# Questions on a Minibinder Against a Bacterial Ferredoxin

The surface of the target that the binder covers is built from two loops, one of them rich in cysteine, and a helix near the end of the chain. The target is a bacterial ferredoxin, one of a family of small electron-carrying proteins that hold an iron-sulfur cluster. The structures and the binding outcomes here are all predictions computed from modelled interfaces, not measurements.

Target sequence: MATHFVTLITPEGETRLECSEDLSILDTASAHGLALPAVCRGGACSACVAKQVAGEAPDQSEQSYLSDEEVEAGYVLLCVAYARGECSFETHKTAEYLEQLAAKEV

Starting binder, 86 residues: GSREEYEEFIEEIIELLRERGFTEFLEKFRRIMLEELRKYKISEDPSRKERLAFALSAMNKNSKVLKSKAHLRMIHAIMLRHFVLQ

Folding the sequences together gives this model.
């Protein structure tokens, strides 16, 4: 079973986790006692959104909320993100994400 | 009952959206959410988070019928700000 080191930079500090390719980054964090924001847990909202700051892009093919541009900018939905190499994320980015989304309003 | 708790939450969302000017959307929204609730396996004592998760998931499943994906994402943002980030 392949695993990768994932670094999560949270408001409370930095944590490094060994994540299986078969378990989402969110679920891995939960299993290690690190509570990260989540609501839908299925890639359908931005409650679990993080910003990638280093490393390999995760597999988040199940996500259905973020635009292609937002994915290219490094936004990741941790509830359906699966590590495919060493990577690092800033967590708790819901408010930042929503501010940038609101700037384009209807 | 627990179904009534989901239905009351749907109405709470409708009032929030009405306050934000989404008037033409709301009757279609109510109909679709109630249809999805009929199919949903209701937990006996749903938390507010479980009810919110239901609502967000049901909206995503019906995004083409409800509105464009961009419009629906703004509605999701309004709901998250109100029910989660406040």
């Amino acid at each position: 079973m392949a695993t990768h080191f994932v670094t999560l930079i949270t408001p409370e500090g930095e944590t490094r986790l060994e994540c299986s390719e078969d378990l989402s980054i969110l679920d891995t964090a939960s299993a290690h006692g690190l509570a990260l924001p989540a609501v839908c847990r299925g890639g359908a909202c931005s409650a679990c959104v993080a910003k990638q700051v280093a490393g390999e892009a995760p597999d988040q093919s199940e996500q259905s909320y973020l635009s292609d541009e937002e994915v290219e900018a490094g936004y990741v939905l941790l509830c359906v993100a699966y590590a495919r190499g060493e990577c690092s994320f800033e967590t708790h980015k819901t408010a930042e994400y929503l501010e940038q989304l609101a700037a384009k309003e209807v | 009952g627990s179904r009534e708790e989901y239905e009351e939450f749907i109405e709470e969302i409708i009032e929030l959206l009405r306050e934000r000017g989404f008037t033409e959307f709301l009757e279609k929204f109510r109909r679709i959410m109630l249809e999805e609730l009929r199919k949903y396996k209701i937990s006996e004592d749903p938390s507010r988070k479980e009810r919110l998760a239901f609502a967000l998931s049901a909206m995503n499943k019906n995004s083409k019928v409800l509105k464009s994906k961009a419009h629906l994402r703004m509605i999701h943002a309004i709901m998250l700000r109100h029910f989660v980030l406040q």

On the target, the first loop runs from Ala38 to Ala47 and includes Cys40 and Cys45. The second holds Ser64, Tyr65 and Ser67, with Glu70 just beyond it. The helix contributes residues from Thr94 to Lys104. Much of this surface is small or nonpolar, with a few charged side chains around it. Each step below changes the current lead, which at first is the starting binder.

1. Ala77 and Leu80 both sit on the binder's helix 4. The starting binder has no pose reliable enough to say what either one touches. How would binding to the target shift if the binder took on A77W/L80V? It would probably weaken, so the starting binder remains the current lead. The variant has no dependable pose either, so there are no contacts to explain the result. One mutation adds a large aromatic ring and the other trims a side chain, and the step can't say which matters more.

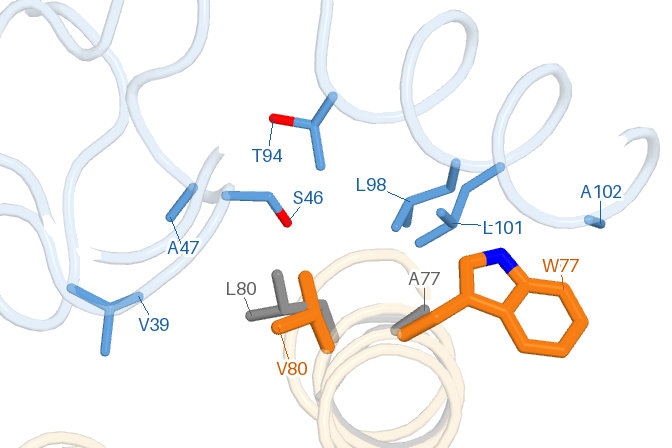
Close-up of A77W/L80V, with the old side chains in gray, the new ones in orange and the target's residues in blue, including Val39, Ser46, Ala47, Leu98 and Leu101. The close-ups each come from a single predicted structure, whose polar contacts are dashed; the text goes by what most predictions agree on, which may be fewer bonds.

2. Ser63 is on the binder's helix 3, and its surroundings are just as uncertain. If we introduced S63P, should we expect the binder to improve? No, no meaningful change is expected, and the current lead stays as it was. The new proline has no reliable contacts to read. Proline often disturbs helices, but no such cost shows in this prediction.

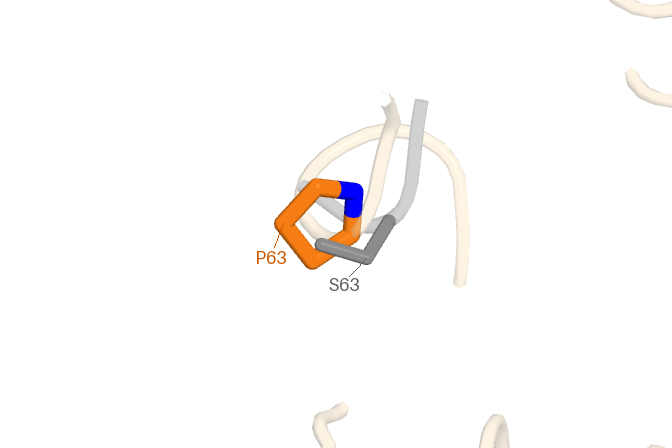
Close-up of S63P, where no target residue is close enough to be drawn.

3. Lys49 lies on helix 3 and Lys69 on helix 4, again with no trustworthy contacts. How would K49F/K69Y change the interaction with the target? It would be expected to weaken it, and the pair is not carried forward. Both mutations swap a positive charge for an aromatic ring, but the pose remains unreliable, so the reason stays open.

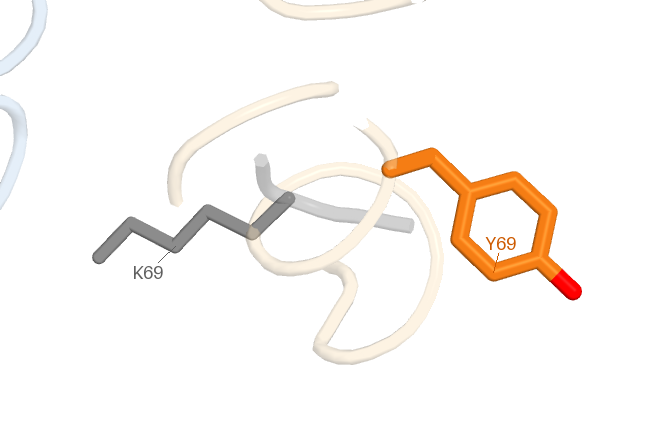
Close-up of K69Y, with the old binder laid onto the new pose and no target residue close enough to be drawn.

4. Ser57 is on helix 3, a small polar residue whose partners can't yet be read. Is S57L likely to be harmful to binding? No, it is predicted to be strongly beneficial, and S57L becomes the current lead. A pose worth reading now appears, with Leu57 packed against the target's Cys40. A likely reason is that leucine offers a larger, nonpolar surface to this part of the loop than serine does.

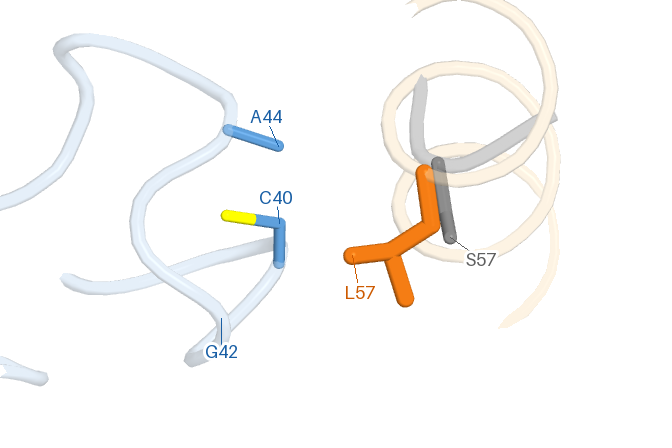
Close-up of S57L, with the target's Cys40, Gly42 and Ala44.

5. On helix 4 of the current lead, Arg73 forms a salt bridge with the target's Glu70. It also packs on Tyr65 and Leu101, and hydrogen-bonds with Tyr65 through both its backbone and its side chain. Leu85, near the end of the helix, packs on Ala95. Briefly: R73H/L85V and binding? The pair is predicted to impair it, so the lead is unchanged. His73 keeps the backbone hydrogen bond and the packing and gains a hydrogen bond to Tyr97, but the salt bridge and the side-chain bond to Tyr65 are gone. Val85 makes only light contact with Thr94, Ala95 and Leu98, and Leu80 no longer packs on Ala47. Losing the charge pairing with Glu70 may contribute, though the shorter Val85 could as well.

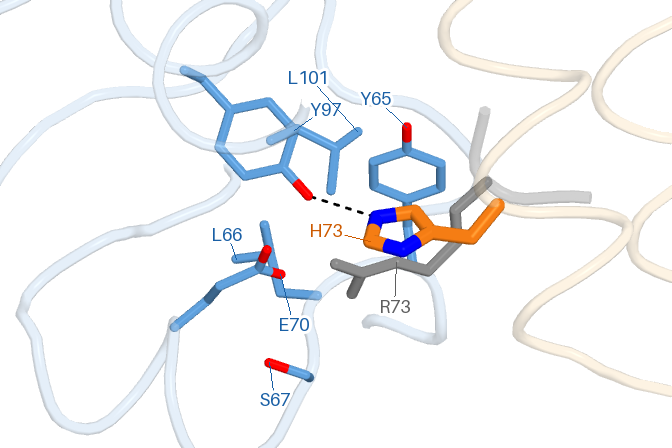
Close-up of R73H, with the target's Tyr65, Glu70, Tyr97 and Leu101 among the residues drawn.

6. Leu52, on helix 3, packs against the target's Val39. Is binding gained or reduced with L52I, a swap between two nonpolar side chains of the same size? Reduced, according to the prediction, and leucine stays. Ile52 still packs on Val39, and Val84 of the binder now does too, while Leu85 loses its packing on Ala95. The difference in side-chain shape may matter here, but the contacts at position 52 itself don't explain the decline.

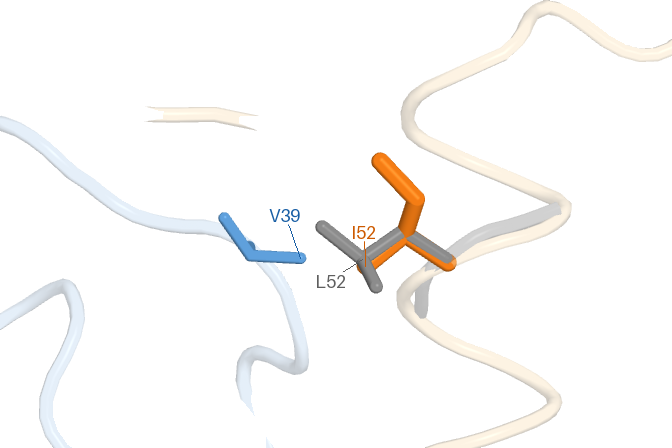
Close-up of L52I, with the target's Val39.

7. Ala77 lightly meets the target's Tyr65, Leu98 and Leu101, and Arg81, one turn further along helix 4, packs on Leu98. How would binding to the target shift if the binder took on A77N/R81H? It would probably weaken, and neither mutation is kept. Asn77 now packs on Leu98, and His81 still does, but Leu80 loses its contact with Ala47. One plausible factor is that asparagine sets a polar group against a leucine, though the two mutations can't be separated.

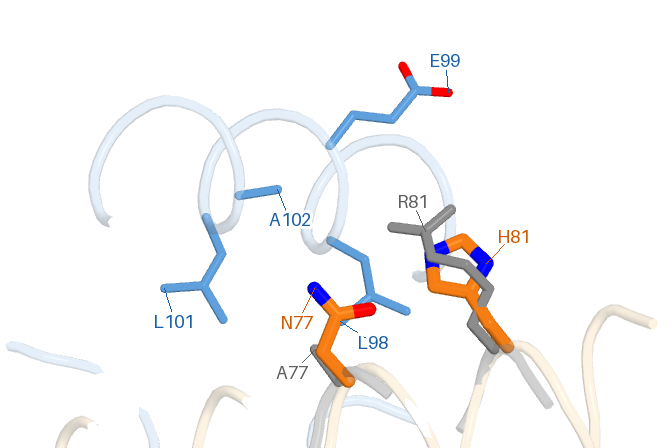
Close-up of A77N/R81H, with the target's Leu98, Glu99, Leu101 and Ala102.

8. Here Leu52, on Val39, changes together with His76, which packs on the target's Tyr65 from helix 4. If we introduced L52I/H76W, should we expect the binder to improve? No, a large decline is expected, and the lead stands. The reliable pose disappears, so no new contacts can be read. L52I alone was also predicted to weaken binding, but less severely, which suggests that the bulky tryptophan adds to the harm.

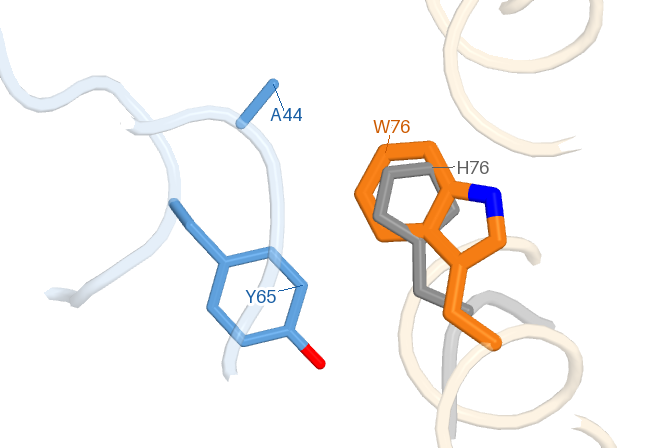
Close-up of H76W, with the target's Ala44 and Tyr65.

9. Lys49 packs on Val39, while Leu80 packs on the target's Ser46 and Ala47. How would K49E/L80F change the interaction with the target? It would be expected to weaken it, and both original residues stay. Again the variant has no confident pose. The step reverses a charge at one position and adds a bulky ring at the other, and either could be responsible.

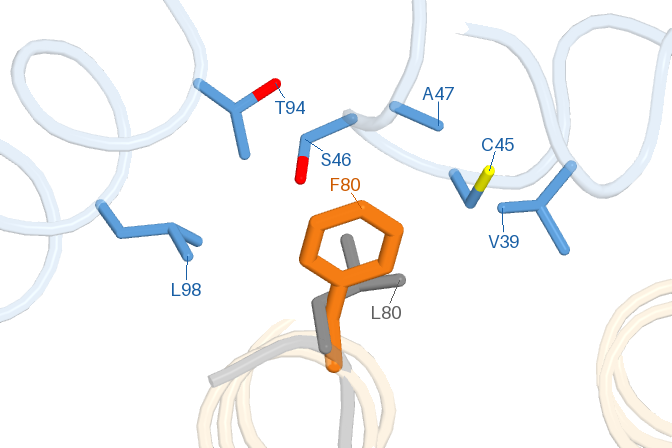
Close-up of L80F, with the target's Val39, Cys45, Ser46, Ala47, Thr94 and Leu98.

10. Leu80 is still on Ser46 and Ala47, while Phe25, on helix 2, has no lasting contact with the target. Is F25E/L80I likely to be harmful to binding? No, it is predicted to be beneficial, and the pair joins S57L in the current lead. Ile80 now packs on Cys45 and Leu98, while Glu25 stays clear of the target. Isoleucine keeps the nonpolar character and size of leucine, which may suit this spot, but the share owed to F25E is unknown.

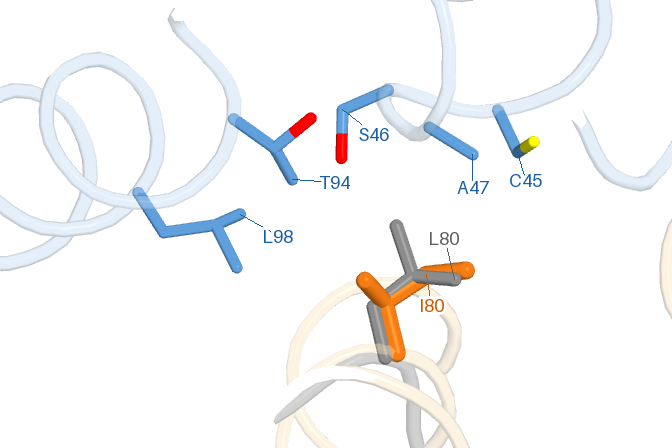
Close-up of L80I, with the target's Cys45, Ser46, Ala47, Thr94 and Leu98.

11. Met74, on helix 4, packs against Glu105, close to the end of the target chain. Briefly: M74R and binding? The mutation is predicted to impair it, so methionine stays. Arg74 still packs on Glu105, and Lys69 of the binder gains a hydrogen bond to the backbone of Ser64. Opposite charges at Arg74 and Glu105 might have been expected to help, so the contacts don't explain this result.

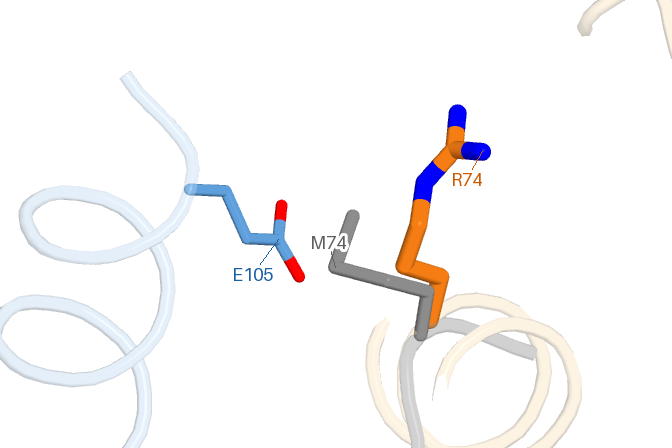
Close-up of M74R, with the target's Glu105.

12. His76 now packs on Tyr65 and also hydrogen-bonds to the backbone of the target's Ala44. Is binding gained or reduced with H76N? Gained, by prediction, and H76N enters the current lead. Asn76 keeps the hydrogen bond and the packing on Tyr65 and adds packing on Cys45, although Arg81 loses a hydrogen bond to the backbone of Leu98. Asparagine is smaller than histidine but still polar, which probably lets it fit here without giving up the hydrogen bond.

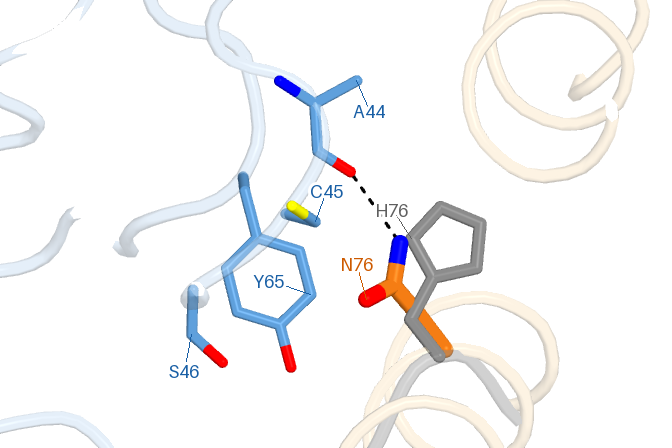
Close-up of H76N, with the target's Ala44, Cys45, Ser46 and Tyr65.

13. Leu66, in a binder loop, and Ile78, on helix 4, have no steady contact with the target. How would binding to the target shift if the binder took on L66F/I78V? It would probably strengthen, and both mutations are carried forward. Neither Phe66 nor Val78 gains a steady contact. The one change noted at the interface, Arg73 coming close to the like-charged Lys104, would not be expected to help, so the gain remains unexplained.

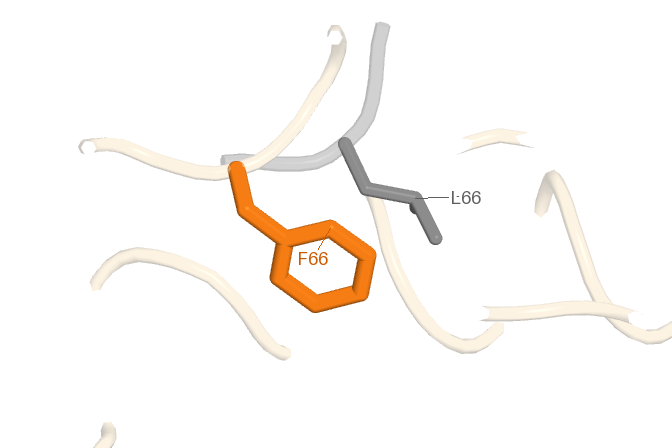
Close-up of L66F, where no target residue is close enough to be drawn.

14. Ala53, on helix 3, packs its small side chain on the target's Val39. If we introduced A53K, should we expect the binder to improve? No, a large decline is expected, and alanine stays. The confident pose is lost. A long, charged side chain is probably a poor match for a place where a small nonpolar one rests on a valine.

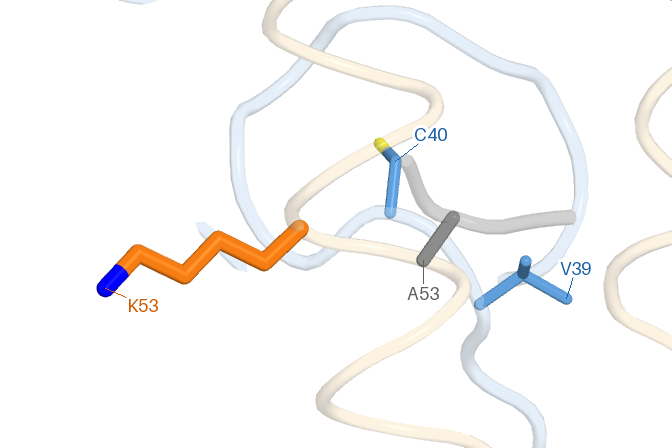
Close-up of A53K, with the variant laid onto the earlier design's pose beside the target's Val39 and Cys40.

15. M74R comes up again, now in a changed background where Met74 has no steady contact with the target. How would M74R change the interaction with the target this time? It likely wouldn't change it, and the lead keeps methionine. Arg74 packs on Glu105 once more, but the added contact brings no predicted gain. The same mutation looked harmful in step 11, so its effect seems to depend on the rest of the binder.

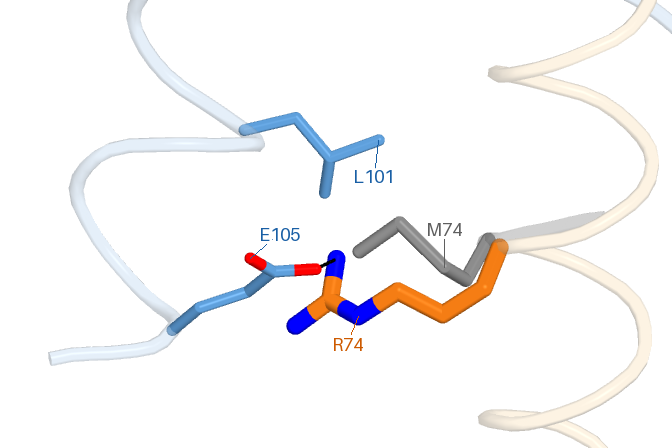
Close-up of M74R, with the target's Leu101 and Glu105.

16. Lys49 and Ala53 both pack on Val39. Is K49M/A53F likely to be harmful to binding? Yes, it is predicted to be very harmful, and neither mutation is kept. Phe53 packs on Val39 and Cys40, but Met49 has no steady contact, and Leu56 and Leu57 both lose their packing on Cys40. Met74 gains contact with Leu101. The large ring at position 53 may crowd out the neighboring leucines, though K49M could also play a part.

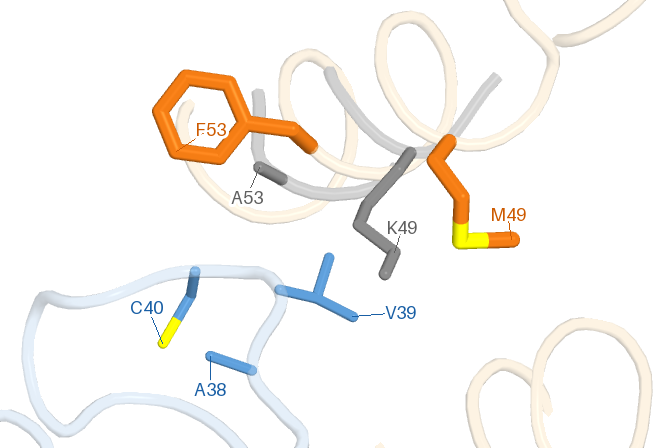
Close-up of K49M/A53F, with the target's Ala38, Val39 and Cys40.

The best design overall is therefore the lead from step 13, which carries F25E, S57L, L66F, H76N, I78V and L80I. It is predicted to bind far better than the starting binder, through an interface modelled with confidence.

Final binder: GSREEYEEFIEEIIELLRERGFTEELEKFRRIMLEELRKYKISEDPSRKERLAFALLAMNKNSKVFKSKAHLRMINAVMIRHFVLQ

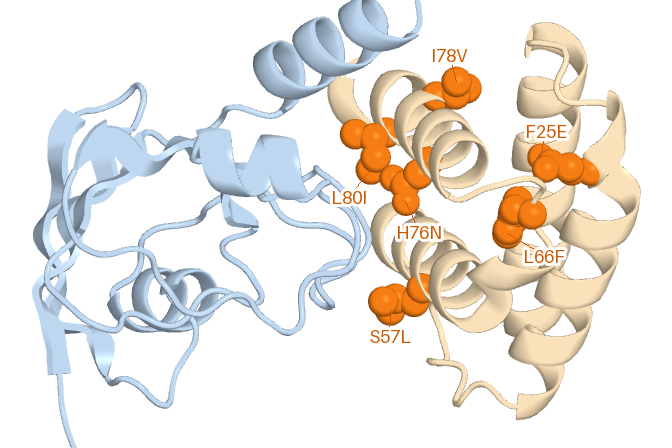
The whole final complex, with the target in pale blue, the binder in pale orange and the side chains that differ from the start as orange spheres.

What does this target want from a binder? The predictions favor two helices with different roles. Helix 3 supplies mostly nonpolar packing. Leu52 and Ala53 rest on Val39, Leu56 reaches Val39, Cys40 and Cys45, and Leu57 covers Cys40. Position 57 has the clearest support, since leucine replaced serine there on its own with a large predicted gain. Position 53 favors a small side chain: lysine alone was predicted to be very harmful, and phenylalanine did badly alongside K49M. Position 52 favors leucine over isoleucine. Lys49 is best left alone, although each of its replacements was tried with a partner. Asn60, never varied, packs on Ala44 and hydrogen-bonds with Ser64.

Helix 4 mixes polar and nonpolar contacts. Position 76 favors a compact polar residue that can hydrogen-bond to the backbone of Ala44, and asparagine is preferred to histidine there. At position 80, a mid-sized nonpolar residue seems best. Isoleucine came with a gain, while valine and phenylalanine came with losses, but always beside another mutation. Arg73 pairs with Glu70, Arg81 packs on Leu98 and hydrogen-bonds to its backbone, and Leu85 packs on Thr94 and Ala95. Replacing any of these was predicted to cost binding, though only in pairs.

What is best avoided? The predictions warn most clearly against bulk or charge at position 53, and more tentatively against tryptophan at position 76 and changes to Ala77. They also suggest that an added contact is no guarantee of a gain, as M74R shows, and that some gains, such as L66F/I78V, can come from mutations with no steady contact at all.